# Side-chain chemistry at an antibody interface with HigA

The site on HigA, a bacterial addiction module antidote protein, sets acidic, basic and nonpolar side chains close together on helices and connecting loops. A binder must cover the nonpolar surface without stranding charges or backbone groups that water would otherwise satisfy.

Target sequence: MRKHTPIHPGETLNEDFLKPLKMSARALAAHIDVPANRITRIVKGETAITADTAVRLEQAFGVSAKVWLGLQAQYELIKTLAATKGRKKIKPLLAA

Starting antibody Fv: VH: EVQLVESGGGLVKPGGSLRLSCAASGFTDNVLMTHWVRQAPGKGLEWVSSITTIGDNTYYADSVKGRFTISRDNSGNSLFLQMNSLRVEDTAVYYCARTGTDPDDIYGGLALNNWGQGTLVTVSS VL: QSVLTQTPSASGTPGQRVTISCSGSRSNIGSNRVYWFQQFPGAAPQLLIYRNNYRHSGVPARFSGSKSDTSASLAISGLRSEDEAHYYCAARDDSLDYIVFGGGTKVTVL

A model of the two together, with the target as the first chain:
């Protein structure tokens, strides 16, 4: 179980794609036909990569939408596990 | 599956020129950047030049700036390195390499995940 | 002189753990992802580790990467004779050449 600060998928987009390409978040947004602030907020870690954005990123970079959405889901899971560490454990319904 | 094949290496005198080529055999979708990396005999790896597949942005090591020019053909299947004013210290095996994307993983960046086998350039009197 | 500093060699017997260090600065390892490449004698380099600690497809789990501050490490657990090769770290640099490499570490299996 990871205990570290989770990495937002916007950091992955910025560090592994935009920076190497010398592409701004606004330039990507224009290329995939979305409002500029959608991409800038994702890169800042302020909003999620939605299914619509993931489909557009697949077309732009060839990385499948499900990989982008998987990164988002993993980020949310790690964040939630950290935030609920002291929560009362739920009794399993199924025998191991 | 994708093979990169360099060509154009050889023996040249100082001050001379060579043009290196790198051809891809196979399917070449989803490439972010292509690169030239060299290795002098018995030495380590040295980055030479890169070009992005979007916007054709070029990058050069200080040691080659002004003497070498990287380019691509319109199809994206070929990468070139024009080397002018060659020096003895340019003697090396020259590799082409690519940063490619993958539908199932996040490579990107400097993940040089596809390399050719290299072509030897010898600069000697 | 390589921008990233690696020890020139490391050795171990089969089954041992070998660690390779890579030392840089804020402008490269401190701010950017670390990559590792493996090169067998007479062959082209191959990607081994990307994004600090992710293994390239087909790389055995006994290879692991890590990064702390301006330094990076590659560890080989359960050393095998086929691991004998040169290993290079790399990173983007924000102020020098766009890509910087370490000088390489030759791993010898005794």
């Amino acid at each position: 179980m990871r205990k570290h600060t989770p990495i937002h998928p916007g950091e992955t987009l910025n560090e592994d794609f935009l920076k190497p390409l010398k592409m701004s978040a606004r330039a990507l947004a224009a290329h995939i036909d979305v409002p500029a602030n959608r991409i800038t907020r994702i890169v800042k870690g302020e909003t999620a990569i939605t299914a619509d954005t993931a489909v557009r990123l697949e077309q732009a970079f060839g990385v499948s939408a499900k990989v982008w959405l998987g990164l988002q889901a993993q980020y949310e899971l790690i964040k939630t596990l950290a935030a609920t560490k002291g929560r009362k454990k739920i009794k399993p319904l199924l025998a191991a | 599956e994708v093979q990169l094949v360099e060509s154009g290496g050889g023996l040249v005198k100082p001050g001379g020129s060579l043009r290196l080529s790198c051809a891809a055999s196979g399917f070449t979708d989803n490439v972010l950047m292509t690169h030239w990396v060299r290795q002098a005999p018995g030495k380590g790896l040295e980055w030479v030049s890169s070009i992005t597949t979007i916007g054709d942005n070029t990058y050069y090591a200080d040691s080659v700036k002004g003497r070498f020019t990287i380019s691509r053909d319109n199809s994206g299947n070929s990468l070139f390195l024009q080397m002018n004013s060659l020096r003895v210290e340019d003697t090396a095996v020259y590799y082409c390499a690519r940063t490619g994307t993958d539908p199932d993983d996040i490579y990107g960046g400097l993940a040089l995940n596809n390399w050719g086998q290299g072509t030897l350039v010898t600069v000697s009197s | 002189q390589s921008v990233l500093t690696q020890t020139p060699s490391a050795s171990g017997t089969p089954g041992q753990r070998v660690t390779i260090s890579c030392s840089g600065s804020r402008s490269n390892i401190g701010s950017n992802r670390v990559y590792w490449f493996q090169q067998f004698p007479g062959a082209a380099p191959q990607l081994l580790i990307y994004r600090n600690n992710y293994r390239h497809s087909g790389v055995p789990a006994r290879f692991s990467g890590s990064k702390s501050d301006t330094s990076a490490s590659l560890a080989i657990s359960g050393l095998r004779s086929e691991d004998e090769a040169h290993y290079y770290c790399a990173a983007r640099d924000d102020s020098l050449d766009y890509i910087v490499f370490g000088g390489g570490t030759k791993v010898t299996v005794l």

Every structure and binding outcome here is computed, and none is measured. Numbering runs sequentially along each chain. Antibody residues are marked heavy or light, and all others belong to the target. Each variant is built on and compared with the parent, the best design up to that point.

## 1. Heavy p.Asp102Leu + p.Asp104Ser

In CDR-H3, heavy Asp102 grazes target Gly62 and Val63, and heavy Asp104 grazes Val67. Replacing both is predicted to destabilize the complex. No reliable pose emerges, and such faint original contacts do not explain the loss.

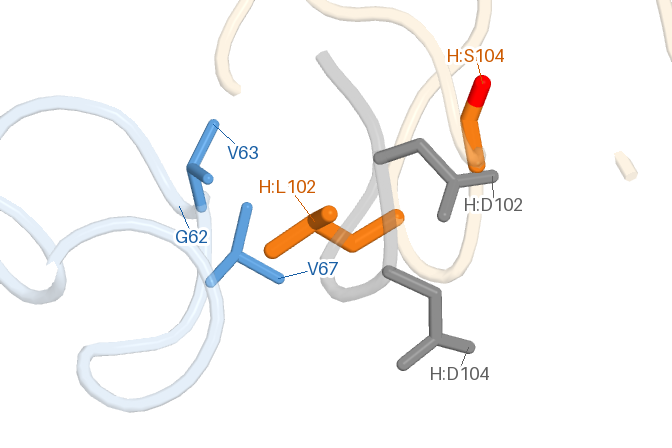
Heavy p.Asp102Leu + p.Asp104Ser overlaid on the parent's pose near target Gly62, Val63 and Val67, with old side chains gray, new ones orange and target residues blue. The close-ups each come from a single predicted structure, whose polar contacts are dashed; the text counts only contacts that most of the models share.

## 2. Heavy p.Tyr107Leu + p.Gly108Arg

Both CDR-H3 residues only brush target Asp16. The pair of swaps is predicted to destabilize the complex severely, leaving its geometry uncertain. The loop may need the aromatic ring or glycine's flexibility to hold its shape.

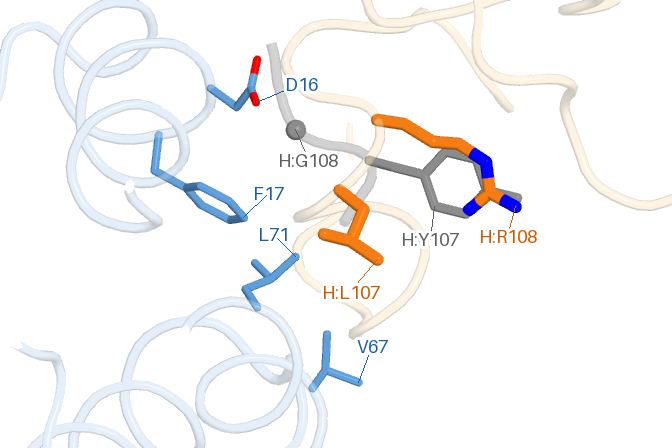
Heavy p.Tyr107Leu + p.Gly108Arg overlaid on the parent's pose, with target Asp16, Phe17, Val67 and Leu71.

## 3. Heavy p.Pro103Arg + light p.Arg92Trp

Heavy Pro103 hydrogen-bonds through its backbone to target Ser64. Light Arg92, in CDR-L3, pairs with Glu15 but lies against the like-charged Lys19. Predicted stability is essentially unchanged, and the parent stays.

Heavy Arg103 keeps the backbone bonds and adds a salt bridge to Glu58, while light Trp92 hardly reaches Lys19. Light Asp94 and Asp97 gain salt bridges to Lys19 and Lys22, and light Arg51 loses its hydrogen bond to Thr12. Gains and losses may cancel.

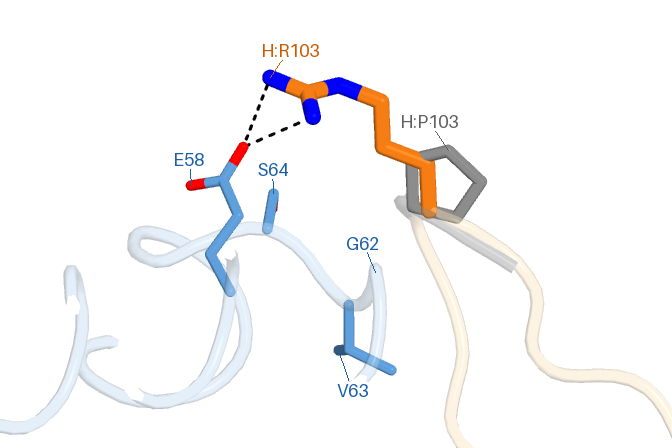
Heavy p.Pro103Arg with target Glu58, Gly62, Val63 and Ser64.

## 4. Heavy p.Gly55Asp

Heavy Gly55, in CDR-H2, has no persistent contact with the target. The swap is predicted to stabilize the complex, and this variant becomes the parent. The aspartate makes no lasting contact either, so any benefit is presumably indirect, perhaps through loop shape or overall charge.

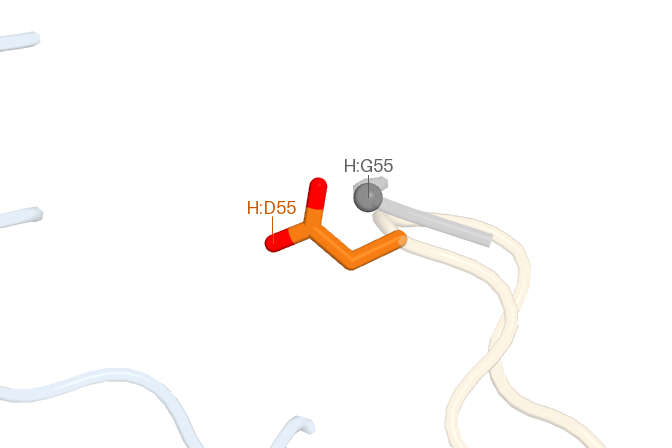
Heavy p.Gly55Asp, with no target residue near enough to draw.

## 5. Heavy p.Thr101Glu

Heavy Thr101, in CDR-H3, hydrogen-bonds to the backbone of target Phe61. Glutamate here is predicted to destabilize the complex greatly, and the antibody cannot be placed with confidence. A longer side chain without threonine's hydroxyl probably cannot reproduce that bond, and its charge would suit the nonpolar surroundings poorly.

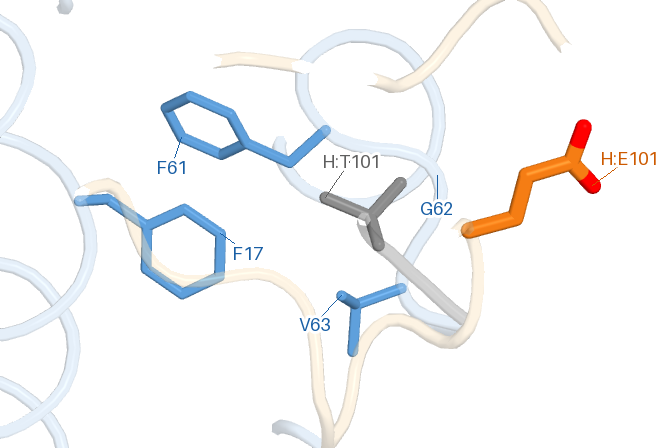
Heavy p.Thr101Glu overlaid on the parent's pose, with target Phe17, Phe61, Gly62 and Val63.

## 6. Heavy p.Ile106Glu + light p.Ser31Glu

Heavy Ile106 rests against target Phe17, Val63, Val67, Trp68 and Leu71, while light Ser31, in CDR-L1, skims Glu15. A large destabilization is predicted, with no dependable pose. Burying a carboxylate in the hydrophobic patch is the likelier cause, although repulsion from Glu15 could contribute.

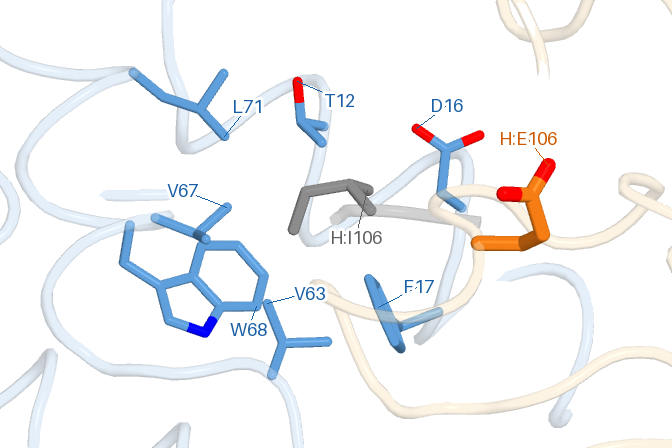
Heavy p.Ile106Glu overlaid on the parent's pose, with target Phe17, Val63, Val67, Trp68 and Leu71.

## 7. Heavy p.Tyr59Phe + p.Pro103Lys

Heavy Tyr59, in CDR-H2, hydrogen-bonds to the backbone of target Pro20 and leans on Lys22; heavy Pro103 binds Ser64 through its backbone. Together the swaps are predicted to stabilize the complex, and both are carried forward.

Heavy Phe59 gives up the hydrogen bond but stays on Lys22. Heavy Lys103 retains the backbone bonds and also packs against Ser64. That packing may help, but arginine made it too without a net gain, and neither swap can be credited alone.

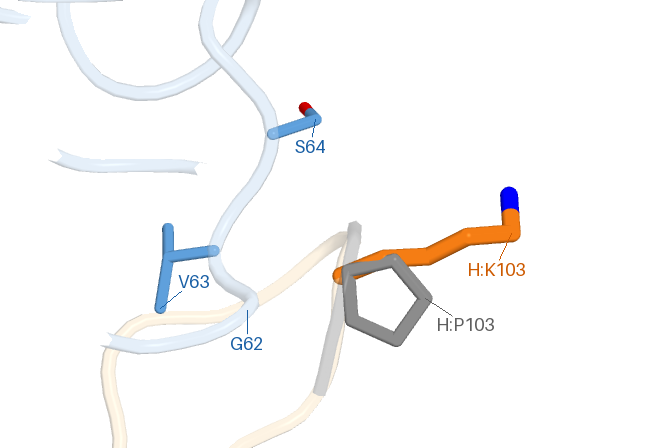
Heavy p.Pro103Lys with target Gly62, Val63 and Ser64.

## 8. Heavy p.Thr52Tyr + p.Lys103Leu + light p.Ser31Leu

Heavy Thr52, in CDR-H2, touches target Leu21, heavy Lys103 holds Ser64, and the backbone of light Ser31 bonds to Lys19. This combination is predicted to destabilize the complex sharply. No credible pose remains; tyrosine may crowd Leu21, but the three effects cannot be separated.

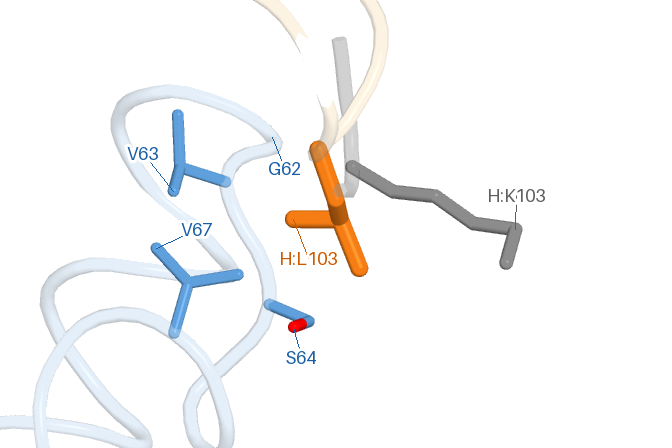
Heavy p.Lys103Leu overlaid on the parent's pose, with target Gly62, Val63, Ser64 and Val67.

## 9. Light p.Arg33Tyr

Light Arg33, in CDR-L1, forms salt bridges with target Glu11 and Asp16 and lies against Glu15. Tyrosine is predicted to destabilize the complex. It hydrogen-bonds to Thr12 and packs against Thr12, Glu15 and Asp16, but neutral contact apparently cannot replace a positive charge on this acidic face.

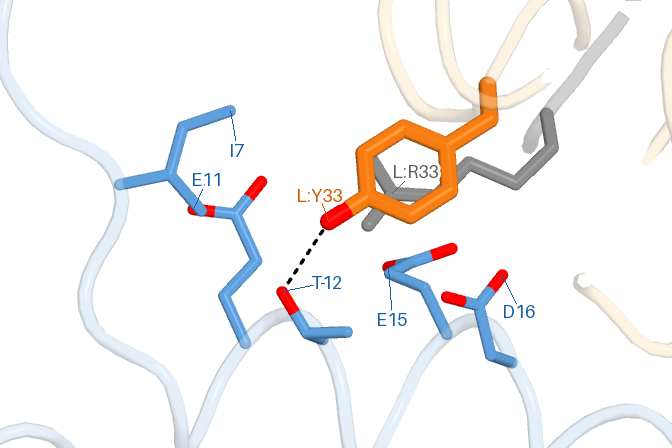
Light p.Arg33Tyr with target Glu11, Thr12, Glu15 and Asp16.

## 10. Heavy p.Ile106Gly + p.Tyr107Asn

Heavy Ile106 spans the target's hydrophobic patch along with Thr12 and Asp16, whereas heavy Tyr107 just meets Phe17. The variant is predicted to destabilize the complex substantially. Glycine only grazes Phe17, Val63 and Val67, asparagine remains marginal, and light Arg33 loses Glu11. The uncovered patch probably accounts for much of the loss.

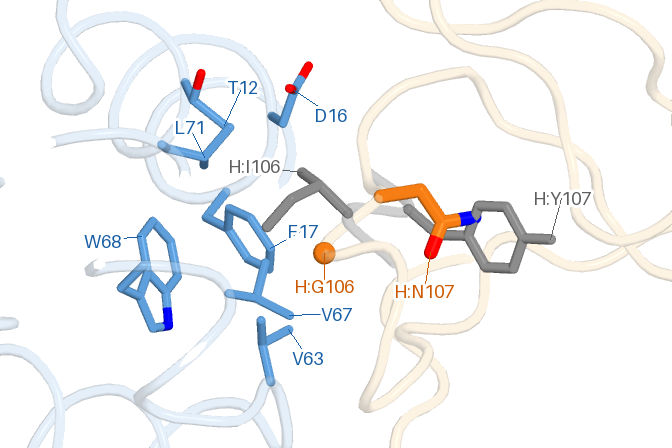
Heavy p.Ile106Gly + p.Tyr107Asn with target Phe17, Val63, Val67, Trp68 and Leu71.

## 11. Heavy p.Thr52Asn

Heavy Thr52 sits against target Leu21. With asparagine, predicted stability is about level, so the parent is retained. The new residue keeps the packing and adds a hydrogen bond to the Leu21 backbone, but heavy Leu32 loses contact with Leu21, possibly offsetting the gain.

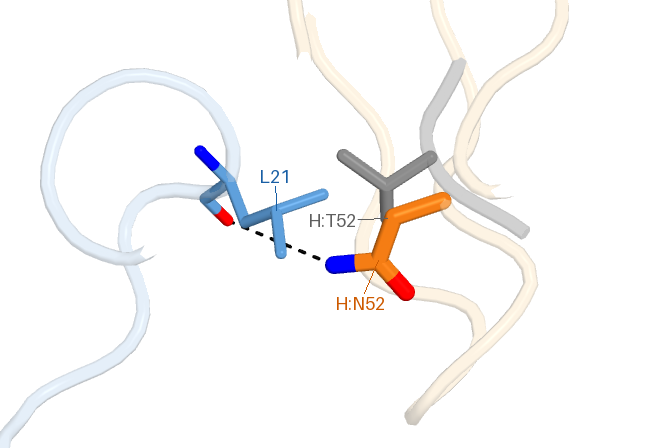
Heavy p.Thr52Asn with target Leu21.

## 12. Heavy p.Thr101Phe

The contact at stake is the hydrogen bond from heavy Thr101 to the target Phe61 backbone. Phenylalanine is predicted to destabilize the complex strongly. Its ring packs against Phe17, Phe61, Gly62 and Val63, yet that bond disappears, as does one from heavy Lys103 to Ser64. Taken with the glutamate result, this suggests a need for a small hydrogen-bond donor.

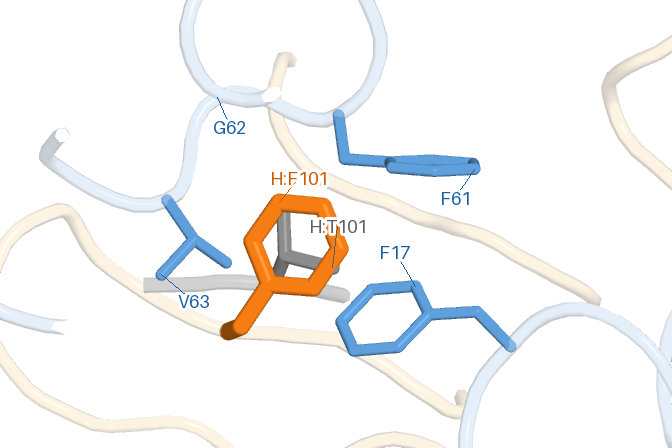
Heavy p.Thr101Phe with target Phe17, Phe61, Gly62 and Val63.

## 13. Heavy p.Leu32Ser

Heavy Leu32, in CDR-H1, nestles against target Phe17, Leu21 and Phe61. The model predicts that serine destabilizes the complex. It makes only glancing contact with Leu21, and heavy Ile106 slips off Leu71. Serine is probably too short to cover this nonpolar surface.

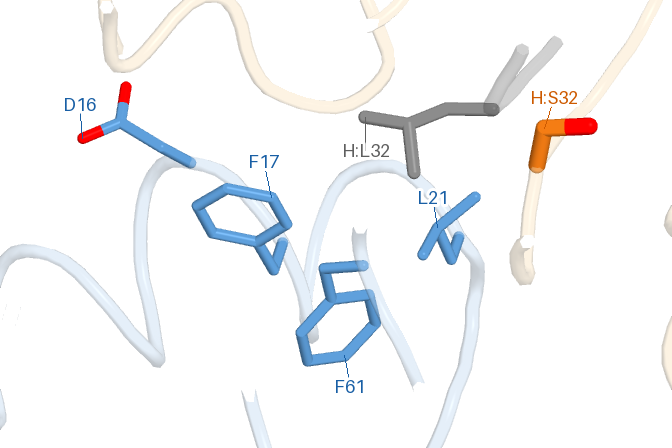
Heavy p.Leu32Ser with target Phe17, Leu21 and Phe61.

## 14. Heavy p.Met33Asp + p.Tyr107Leu + light p.Tyr35Phe

Heavy Met33, in CDR-H1, covers target Pro20 and Leu21; heavy Tyr107 brushes Phe17, and light Tyr35 brushes Asp16. These swaps are predicted to destabilize the complex drastically, and the pose is unresolved. Aspartate may be costly to bury against Pro20 and Leu21, though heavy p.Tyr107Leu also appears in the destabilizing variant 2.

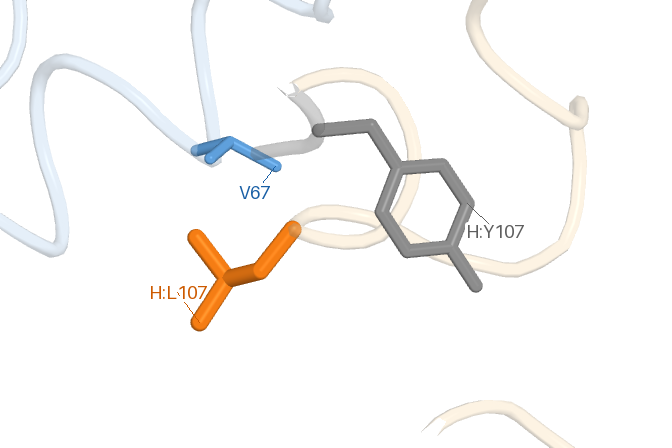
Heavy p.Tyr107Leu overlaid on the parent's pose, with target Val67.

## 15. Light p.Arg33Thr + p.Arg51Asp

Light Arg33 pairs with target Glu11 and Asp16, and light Arg51, in CDR-L2, also pairs with Asp16. Exchanging both is predicted to destabilize the complex by a wide margin. Threonine scarcely reaches Asp16, while the new aspartate sits close to it, so attraction has probably become repulsion.

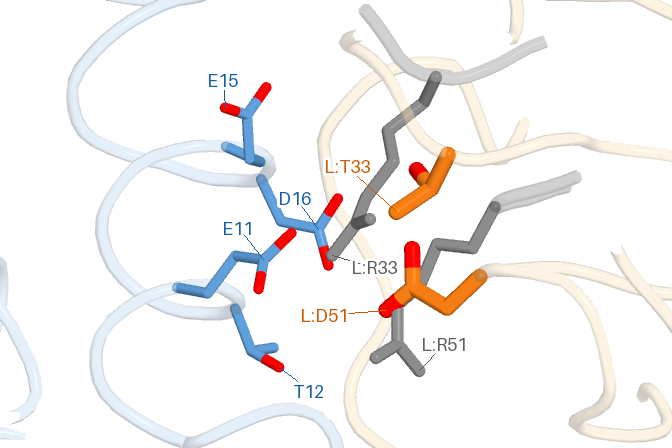
Light p.Arg33Thr + p.Arg51Asp with target Glu11, Thr12, Glu15 and Asp16.

## 16. Heavy p.Ile54Val + p.Asp105Gly + p.Ile106Val

Heavy Ile54 contacts target Met23, heavy Asp105 skirts Val63 and Val67, and heavy Ile106 covers the hydrophobic patch. The prediction is a less stable complex. Heavy Val54 nearly loses Met23, heavy Gly105 stays peripheral, and heavy Val106 packs only against Thr12 and Phe17. Reduced nonpolar reach is a plausible cause, although no swap is isolated.

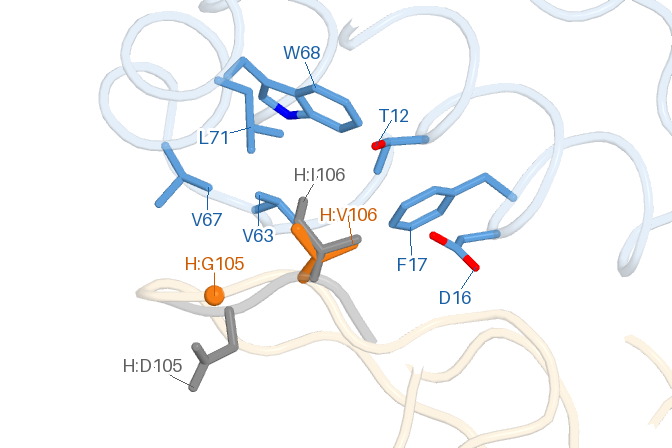
Heavy p.Asp105Gly + p.Ile106Val with target Thr12, Phe17, Val63 and Val67.

## 17. Heavy p.Leu32Ala

The parent's heavy Leu32 lies against target Phe17, Leu21 and Phe61. Alanine is predicted to destabilize the complex markedly. Like serine, it keeps only a trace of contact with Leu21, which suggests that size matters here. The contacts do not explain why alanine fares worse than serine.

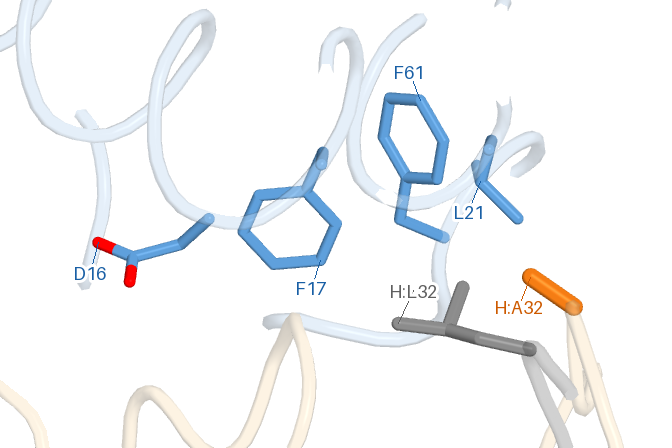
Heavy p.Leu32Ala with target Phe17, Leu21 and Phe61.

## 18. Heavy p.Met33Asn + p.Thr52Asn + light p.Arg92Trp

Heavy Met33 packs against target Pro20 and Leu21, heavy Thr52 against Leu21, and light Arg92 against Lys19. The three swaps are predicted to stabilize the complex, and all are kept.

Heavy Asn33 and Asn52 hydrogen-bond to the backbones of Pro20 and Leu21, respectively, and both touch Leu21. Light Trp92 lies across Lys19, Pro20 and Lys22. Neutral amides can donate to backbone carbonyls, as aspartate cannot, and tryptophan covers the lysines without repelling them. Heavy p.Thr52Asn alone gave no gain, so the benefit probably comes from the other swaps or the combination.

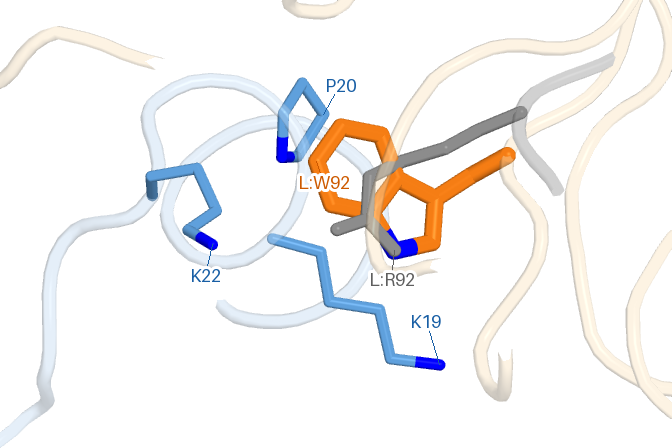
Light p.Arg92Trp with target Lys19, Pro20 and Lys22.

## What the predictions favor

Variant 18 is the best design overall, carrying heavy p.Met33Asn + p.Thr52Asn + p.Gly55Asp + p.Tyr59Phe + p.Pro103Lys + light p.Arg92Trp. Its complex is predicted to be far more stable than the starting one, with moderate confidence in the modelled interface.

Final sequence: VH: EVQLVESGGGLVKPGGSLRLSCAASGFTDNVLNTHWVRQAPGKGLEWVSSINTIDDNTFYADSVKGRFTISRDNSGNSLFLQMNSLRVEDTAVYYCARTGTDKDDIYGGLALNNWGQGTLVTVSS VL: QSVLTQTPSASGTPGQRVTISCSGSRSNIGSNRVYWFQQFPGAAPQLLIYRNNYRHSGVPARFSGSKSDTSASLAISGLRSEDEAHYYCAAWDDSLDYIVFGGGTKVTVL

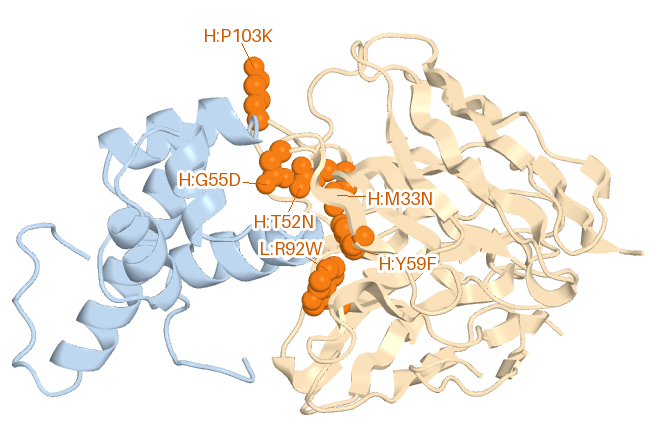
The whole final complex, with the target pale blue, the antibody pale orange and side chains that differ from the start as orange spheres.

The predictions favor full-sized aliphatic side chains on the target's nonpolar surface: leucine at heavy 32 against Phe17 and Phe61, and isoleucine at heavy 106 against Phe17 and Val67. The acidic face around Glu11 and Asp16 is best met by arginines at light 33 and 51. Heavy 101 favors a small donor, threonine, for the Phe61 backbone, and heavy 103 holds Ser64 through its own backbone.

Along target Lys19 to Lys22, the favored arrangement combines asparagines at heavy 33 and 52, tryptophan at light 92, and aspartates at light 94 and 97 opposite the lysines, although this is supported only as a group.

The modelled outcomes argue against shrinking the hydrophobic anchors, placing acids against nonpolar surface or beside Asp16, and trading the salt bridges of light Arg33 or the hydrogen bond of heavy Thr101 for aromatic packing. Even lightly contacting CDR-H3 residues deserve caution, since every variant altering heavy Tyr107, always alongside other swaps, is predicted to be much less stable.